# Redesigning a nanobody against a glutaredoxin family protein

The target is a glutaredoxin family protein from unclassified Porticoccaceae.

Target sequence: MRTAVLYIGTACHLCDFAKKILEPIFESKEWDLKKVNINTSDTLREKYGNSIPVVSFPSGKEKGWPFTESQIRDLVKSEDESIYN

Starting nanobody, numbered sequentially along the chain: EVQLVESGGGLVQPGGSLRLSCAASGFTSGIVFMAWFRQAPGKEREGVSGIDINTGTTYYADSVKGRFTISSDNAKNTVYLQMNSLRPEDTAVYYCARYEYRGGSSSGREIYEYWGKGTLVTVSS

Computed backbone of the complex, before any changes:
């Protein structure tokens, strides 16, 4: 099962919009969506602290908010094609 | 000083319509995302609709797609939520939120979050 990571914060209301876009897409594609609170790691805070929410894919590709359903579906398709190629 | 003022809430029958307004003042220039959230009694605040002020891209919760329309008038620094086909489940306090992306440290932009005080929408026969 493929896993994408959504980087979030403790009181991130903007992440609500990100989750609503991402969860149906990944569920329909049978991907897992792991949510990671960046405040659990100094490294994550340094990397993402001013830019959450950010979604990260197995290839290392990332997309920060704002993003659209179409953009995320294109990224998922690209990840699936990369693995099978 | 940043201020957000919501207006347009009220009592309406099921199937009715309301238009909410959120007027913003005291803001600096920058990249801006504005959104409506709502909170019903005993429930958590949830995202309803949002708009990227710079691109015009709009976002909707599934529960309101096709019934609600978000728009902006950038000359007036005002965002609107046109709510049609209202249902009792839409009853909540509606909050306007503004997100400003400003230049920050070398690690990236900082996000500043601002909230209005809310406007009550009641949908009841």

All structures and outcomes here are computed predictions, with nothing measured at the bench.

## 1. Tyr99Met

Binder Tyr99, in CDR3, packs against Leu14 in a target helix. Is Tyr99Met predicted to bind worse than the starting design?

Prediction: Yes, worse. The model no longer places the binder with confidence. Methionine is hydrophobic, but its flexible chain may be a poor substitute for the broad tyrosine ring.

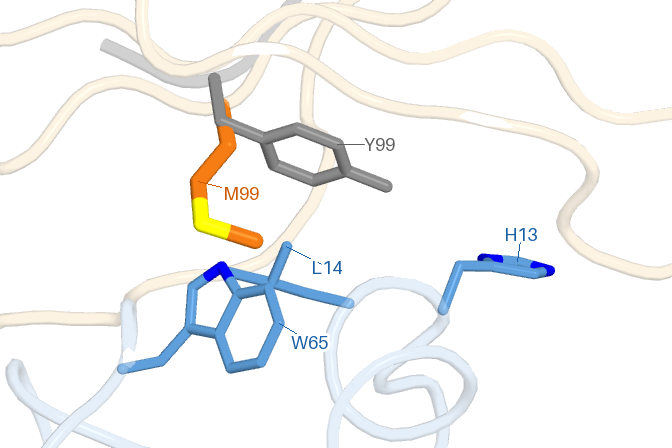
Tyr99Met overlaid on the earlier pose, with the old side chain gray, the new one orange and target His13, Leu14 and Trp65 blue. Throughout, dashed lines are the polar contacts of just the one model drawn; the text follows the consensus of the predictions, so the two can differ.

## 2. Ile111Val

Binder Ile111, also in CDR3, rests on the target's Asn50–Ser51 loop. Is Ile111Val a favourable change for predicted binding?

Prediction: Neutral, so it is not kept. The shorter valine holds on to Asn50 but loses Ser51, suggesting that the extra methyl group contributes little here.

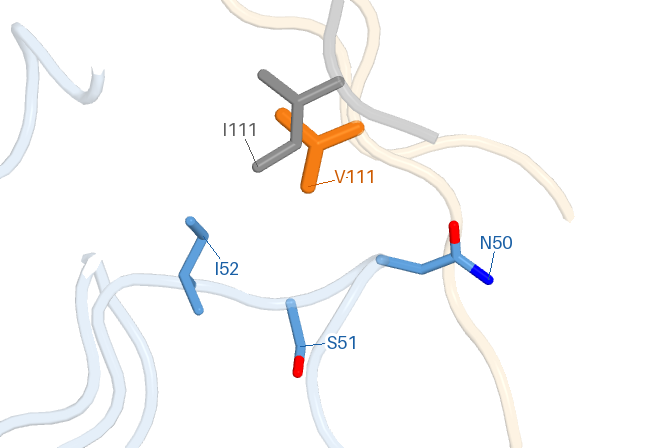
Ile111Val beside target Asn50, Ser51 and Ile52.

## 3. Tyr99Leu

Assume Tyr99Leu replaces the binder ring that lies on target Leu14. Is binding predicted to drop?

Prediction: Yes, it drops, and no reliable pose emerges. With two aliphatic replacements faring poorly, hydrophobicity alone seems insufficient at this position.

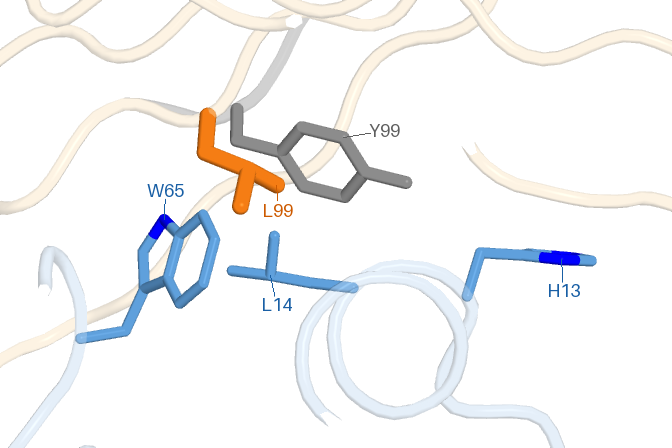
Tyr99Leu near target His13, Leu14 and Trp65.

## 4. Ala35Ile/Gly50Arg/Ser107Glu

Binder Ala35 in CDR1 packs on target Phe17, Gly50 in CDR2 grazes it, and Ser107 in CDR3 has no stable partner. Would Ala35Ile/Gly50Arg/Ser107Glu make the binder better?

Prediction: Probably not; it looks worse, and its placement is uncertain. Two larger side chains may crowd Phe17, though the three effects cannot be separated.

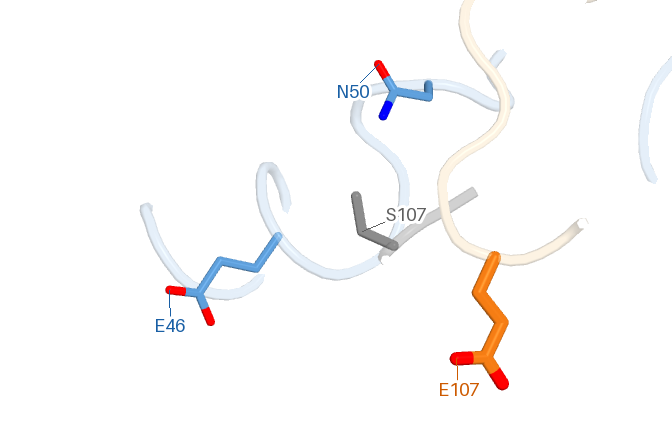
Ser107Glu overlaid on the earlier pose, near target Glu46 and Asn50.

## 5. Ser107Gly

Ser107Gly removes a binder side chain that makes no lasting target contact. Is this mutant expected to bind worse?

Prediction: No, better, and it becomes the working design. Gly107 makes no steady contact either, but binder Glu46 gains a salt bridge to target Lys20, while binder Ala35 leaves target Phe17. Glycine's backbone freedom may help CDR3 settle; local contacts do not explain the gain.

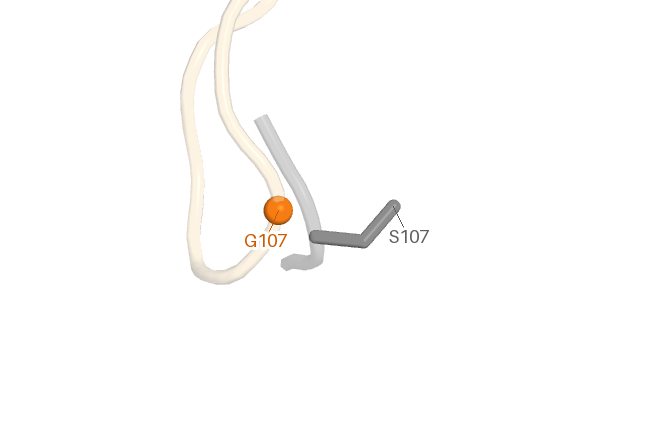
Ser107Gly, with the old binder overlaid on the new pose and no target residue close enough to draw.

## 6. Tyr101Phe/Arg109Tyr/Glu110Ile

In CDR3, Tyr101 packs on target Trp65 and Pro66 and hydrogen-bonds to the Trp65 backbone. Binder Arg109 brushes target Asn50 and Ser51, and Glu110 packs on Asn50. Is Tyr101Phe/Arg109Tyr/Glu110Ile predicted to bind worse than the working design?

Prediction: Yes, far worse. A hydroxyl and two charges disappear together, and without a trustworthy pose the loss cannot be traced to any one of them.

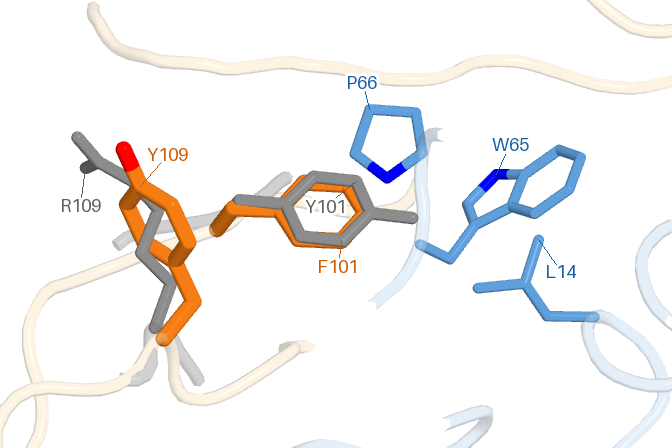
Tyr101Phe and Arg109Tyr, with target Leu14, Trp65 and Pro66.

## 7. Tyr59Ser/Tyr99Phe/Ile111Ser

Binder Tyr59 in CDR2 covers target Phe17, Trp65 and Phe67, and Tyr99 meets Leu14. Binder Ile111 packs on target Ser51 and shares a backbone hydrogen bond with Asn50. Is Tyr59Ser/Tyr99Phe/Ile111Ser favourable?

Prediction: No, strongly unfavourable, with no dependable pose. The two serines give up much nonpolar surface, a plausible cause, although the missing Tyr99 hydroxyl could also matter.

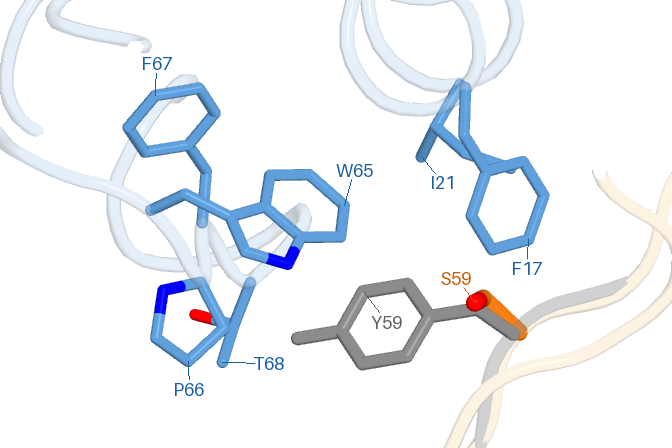
Tyr59Ser overlaid on the earlier pose, near target Phe17, Ile21, Trp65 and Phe67.

## 8. Thr55Asp/Gly108Val/Arg109Asn

Binder Thr55 in CDR2 and Gly108 in CDR3 lack steady contacts, and Arg109 only skims target Asn50 and Ser51. If Thr55Asp/Gly108Val/Arg109Asn is introduced, is binding predicted to drop?

Prediction: Yes, it drops. Val108 reaches target Val54, Asn109 hydrogen-bonds with Ser51 and the Trp65 backbone, and Asp55 finds no partner. The binder also gains contacts with target Phe17 and Asp16 but loses its salt bridge to Lys20. So many new contacts leave the decline hard to explain.

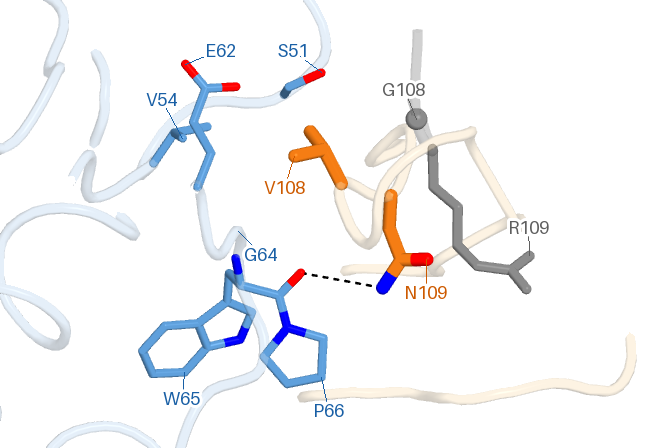
Arg109Asn and Gly108Val near target Ser51, Val54 and Trp65.

## 9. Gly108Val

Binder Gly108 has no regular contact with the target. Would Gly108Val alone make the binder better?

Prediction: Probably not; it looks unchanged and is set aside. Val108 packs on target strand residues Val54 and Glu62, and other contacts form, perhaps offset by losing the salt bridge to target Lys20. The previous mutant's decline therefore probably involves Thr55Asp or Arg109Asn.

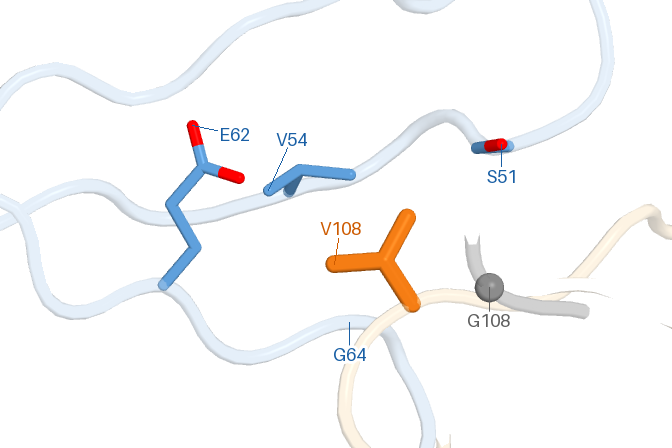
Gly108Val near target Ser51, Val54, Glu62 and Gly64.

## 10. Phe33Val

Binder Phe33, in CDR1, bridges target Leu14 and Trp65. Is Phe33Val expected to bind worse?

Prediction: Yes, much worse, and the model cannot settle on a pose. Valine probably lacks the reach and shape to connect the helix with the Trp65 loop.

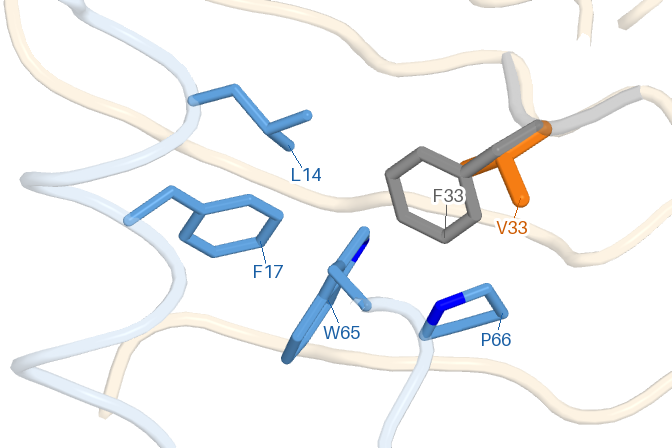
Phe33Val overlaid on the earlier pose, among target Leu14, Phe17, Trp65 and Pro66.

## 11. Phe33Leu/Asp52Tyr/Tyr101Arg

Binder Phe33 touches target Leu14 and Trp65, Asp52 in CDR2 grazes Pro66, and Tyr101 engages both Trp65 and Pro66. Is Phe33Leu/Asp52Tyr/Tyr101Arg predicted to be the weaker binder?

Prediction: Yes, weaker, and the pose shifts. All three new side chains pack on Trp65, with Tyr52 and Arg101 also hydrogen-bonding to it. However, Leu33 trades Leu14 for Phe17, Arg101 misses Pro66, and binder Tyr59 loses Trp65. The rearranged packing may simply fit less well.

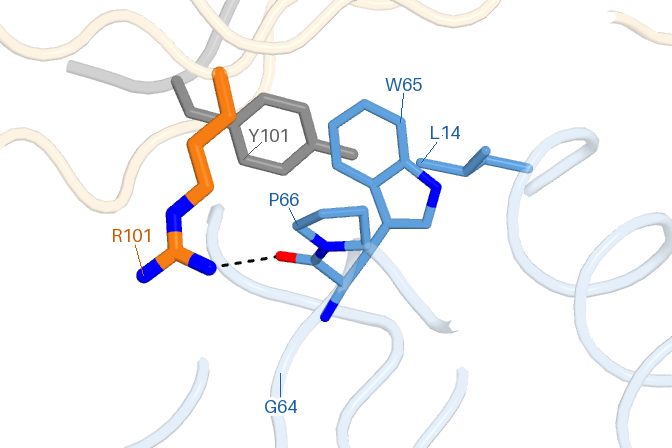
Tyr101Arg near target Leu14, Gly64, Trp65 and Pro66.

## 12. Asp52Val/Arg109Tyr/Glu110Ile

Binder Asp52 and Arg109 make only glancing contacts, with target Pro66 and Asn50–Ser51 respectively, while Glu110 lies against Asn50. Is Asp52Val/Arg109Tyr/Glu110Ile favourable?

Prediction: Yes, strongly favourable, and it is the new working design. Val52 packs on Pro66, Tyr109 on Ser51 and Ile110 on Asn50. Binder Ile31 also reaches Pro66, and Phe33 and Ala35 regain target Phe17, though the salt bridge to Lys20 goes.

Uncharged side chains plausibly cost less to bury against these uncharged loops. Yet two of these substitutions also appeared in mutant 6, so their effect seems to depend on the residues at binder positions 52 and 101.

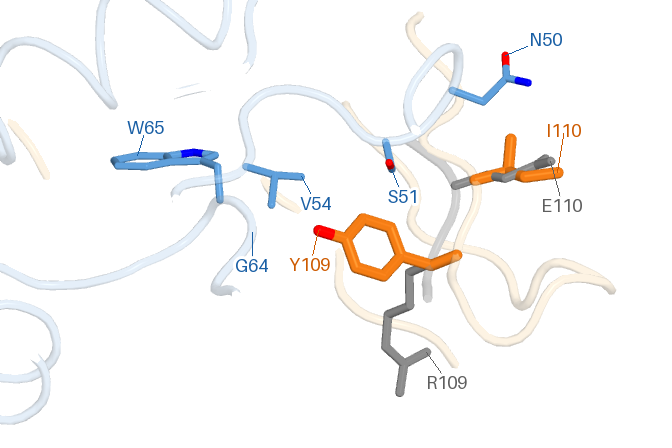
Arg109Tyr and Glu110Ile near target Asn50, Ser51 and Trp65.

## 13. Phe33Ile

Binder Phe33 now touches target Leu14, Phe17 and Trp65. Assuming Phe33Ile is introduced, is binding predicted to fall?

Prediction: Yes, steeply, with no credible pose. Like valine, isoleucine branches close to the backbone, and it probably cannot fill the space a flat ring occupies.

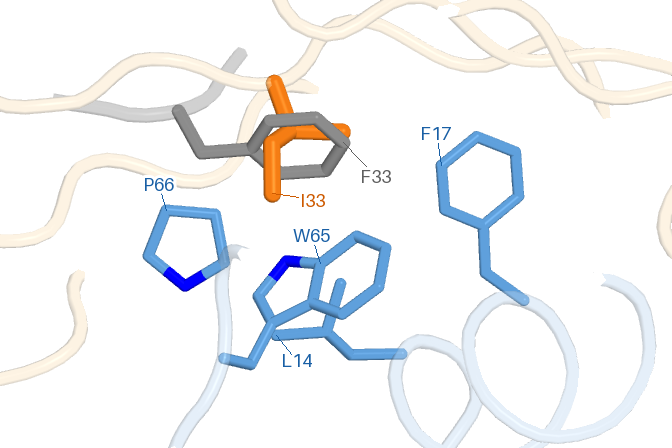
Phe33Ile among target Leu14, Phe17, Trp65 and Pro66.

## 14. Tyr109Asn

Binder Tyr109 packs against target Ser51. Would Tyr109Asn improve the design?

Prediction: Probably not; it looks worse. Asn109 only brushes Asn50 and Ser51, and binder Ile111 loses a contact with target Leu14. The larger ring may both cover the target loop and support nearby CDR3 packing.

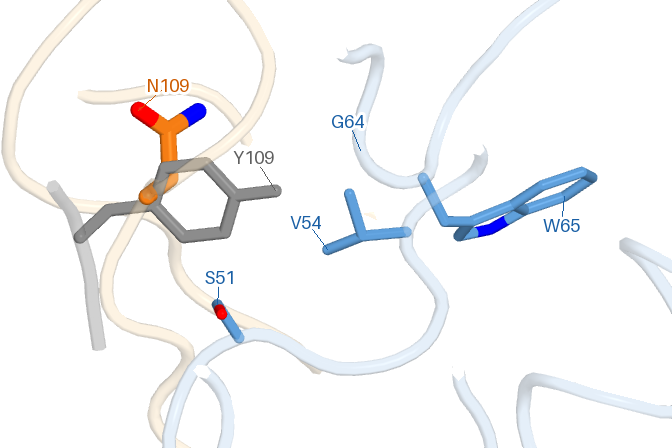
Tyr109Asn near target Ser51, Val54, Gly64 and Trp65.

## 15. Ile31Ser/Phe33Ile/Tyr59Leu

Binder Ile31 rests on target Pro66, and Phe33 on Leu14, Phe17 and Trp65. Binder Tyr59 packs on target Phe17, Ile21 and Trp65 and hydrogen-bonds to the Phe67 backbone. Is Ile31Ser/Phe33Ile/Tyr59Leu expected to bind worse?

Prediction: Yes, far worse, and the pose is unresolved. Phe33Ile alone causes a large predicted loss, so this says little about the other two substitutions.

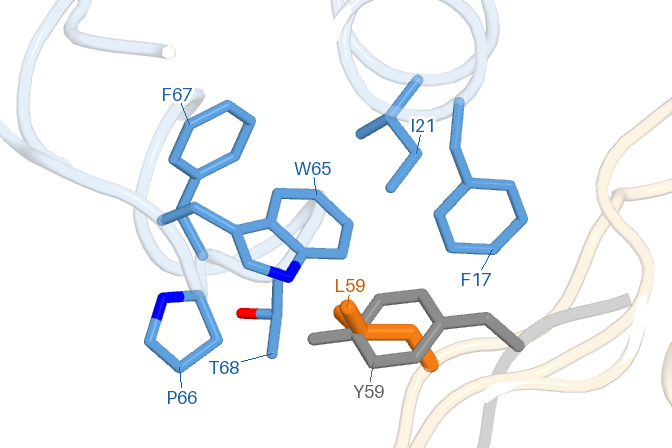
Tyr59Leu near target Phe17, Ile21, Trp65 and Phe67.

## 16. Gly50Ala/Tyr59Arg/Ile111Val

Binder Gly50 skims target Phe17, which Tyr59 covers along with Ile21 and Trp65. Binder Ile111 contacts target Leu14, Asn50 and Ser51. Is Gly50Ala/Tyr59Arg/Ile111Val predicted to be worse than the working design?

Prediction: Yes, by a wide margin, with no convincing placement. Ile111Val was neutral in the starting design, so suspicion falls on charging a hydrophobic patch with Arg59 or crowding Phe17 with Ala50.

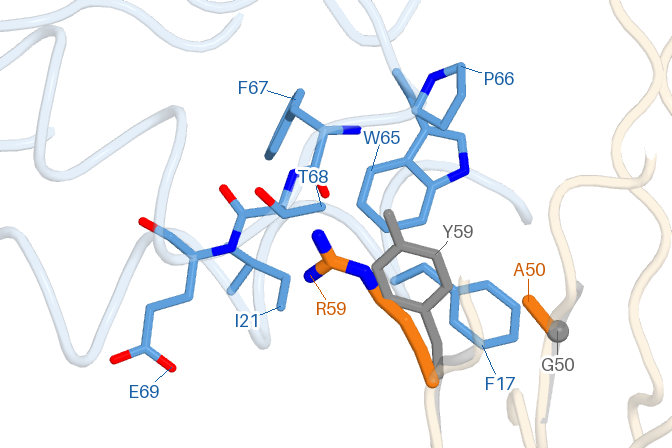
Tyr59Arg and Gly50Ala overlaid on the earlier pose, near target Phe17, Ile21, Trp65 and Phe67.

## 17. Phe33Arg/Thr57Gln/Tyr99Gly

Binder Phe33 sits among target Leu14, Phe17 and Trp65, Thr57 in CDR2 grazes Thr68, and Tyr99 packs on Leu14. Is Phe33Arg/Thr57Gln/Tyr99Gly favourable?

Prediction: No, very unfavourable, and the model finds no firm pose. Removing both rings from Leu14 while adding a charge probably disrupts the hydrophobic core of the interface.

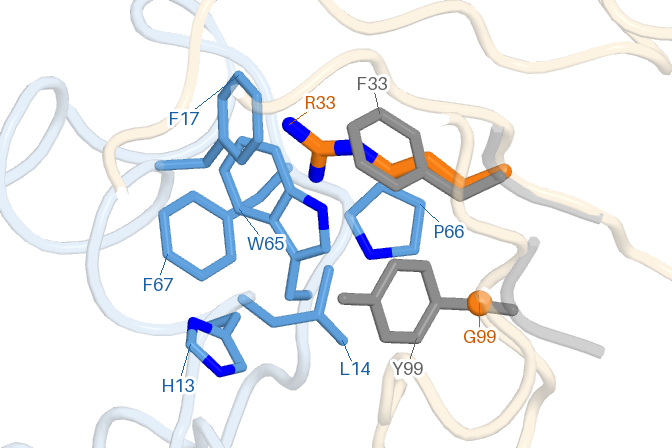
Phe33Arg and Tyr99Gly overlaid on the earlier pose, near target Leu14, Phe17 and Trp65.

## 18. Tyr101Phe/Gly104Ile/Gly108Val

Binder Tyr101 packs on target Trp65 and Pro66 and hydrogen-bonds to the Trp65 backbone. Gly104 and Gly108, also in CDR3, have no steady partners. With Tyr101Phe/Gly104Ile/Gly108Val, is binding predicted to drop?

Prediction: No, it rises, and this becomes the working design. Phe101 keeps the packing without the hydrogen bond, Val108 meets target Val54, Glu62 and Lys63, and Ile104 finds no partner. The backbones of binder Gly107 and Tyr109 gain hydrogen bonds to target Gly64 and Ser51, respectively.

Replacing two glycines may steady the loop against the target. Gly108Val was neutral in an earlier background, however, and no single substitution can take the credit.

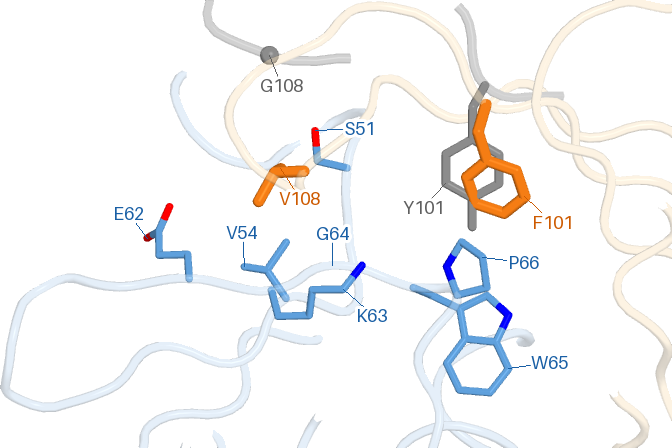
Tyr101Phe and Gly108Val near target Val54, Glu62, Lys63, Trp65 and Pro66.

## 19. Val108Thr/Tyr109Asn/Ile110Asp

Binder Val108 packs on target Val54, Glu62 and Lys63, Tyr109's backbone bonds to Ser51, and Ile110 lightly touches Asn50 and Ser51. Would Val108Thr/Tyr109Asn/Ile110Asp make a better binder?

Prediction: Probably not; it looks far worse. Thr108 keeps only Val54, Asn109 loses the hydrogen bond, and Asp110 packs on Asn50. Tyr109Asn was already unfavourable alone, and the other polar replacements may deepen the loss.

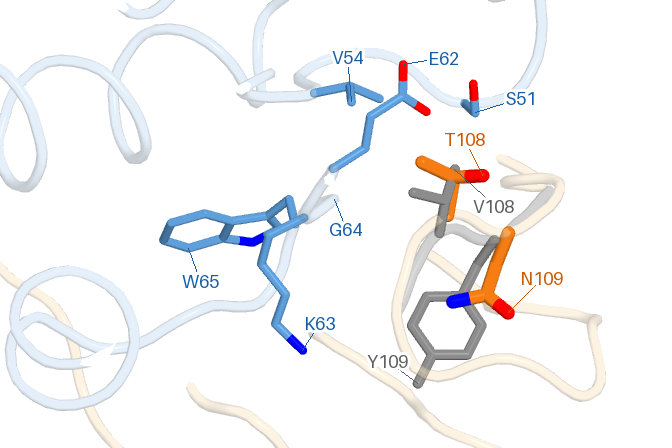
Val108Thr and Tyr109Asn near target Ser51, Val54, Glu62 and Lys63.

## What the target wants

The best design is mutant 18, which carries Asp52Val/Tyr101Phe/Gly104Ile/Ser107Gly/Gly108Val/Arg109Tyr/Glu110Ile. It has a confidently modelled interface and is predicted to bind far better than the start.

Final sequence: EVQLVESGGGLVQPGGSLRLSCAASGFTSGIVFMAWFRQAPGKEREGVSGIVINTGTTYYADSVKGRFTISSDNAKNTVYLQMNSLRPEDTAVYYCARYEFRGISSGVYIIYEYWGKGTLVTVSS

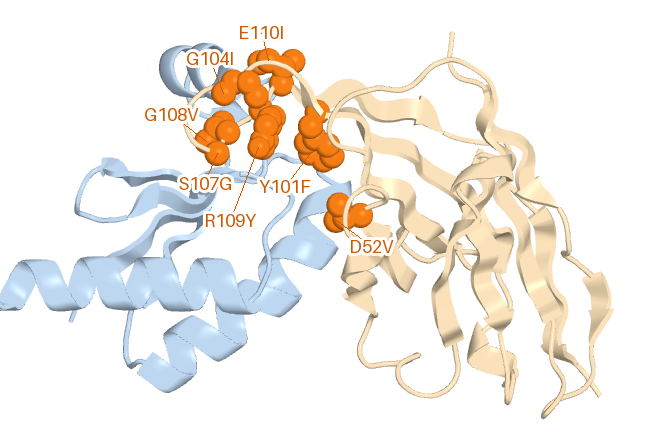
The final complex, with the target pale blue, the binder pale orange and side chains that differ from the start as orange spheres.

The predictions favor aromatic rings over the target patch formed by Leu14, Phe17, Ile21, Trp65 and Pro66. Single substitutions support keeping binder Phe33 and Tyr99. Tyr59 and small residues at 35 and 50 also look worth keeping, though they were changed only in groups. Binder position 101 can do without its hydroxyl in the final setting, and Ile31 and Val52 offer nonpolar surface toward target Pro66.

Along CDR3, the predictions favor glycine at 107 followed by bulky, uncharged residues at 108 to 111. This stretch packs against target Ser51, Val54, Glu62 and Lys63 and makes backbone hydrogen bonds to Asn50, Ser51 and Gly64. The binder framework completes the interface: Phe37, Arg45 and Trp115 pack on target His13, Gly47 hydrogen-bonds to Asp16, and Asp62 pairs with Lys20.

The changes to avoid, according to the predictions, are aliphatic replacements for binder Phe33 or Tyr99, asparagine at 109, and combinations that put bulk or charge against target Phe17 or make positions 108 to 110 more polar.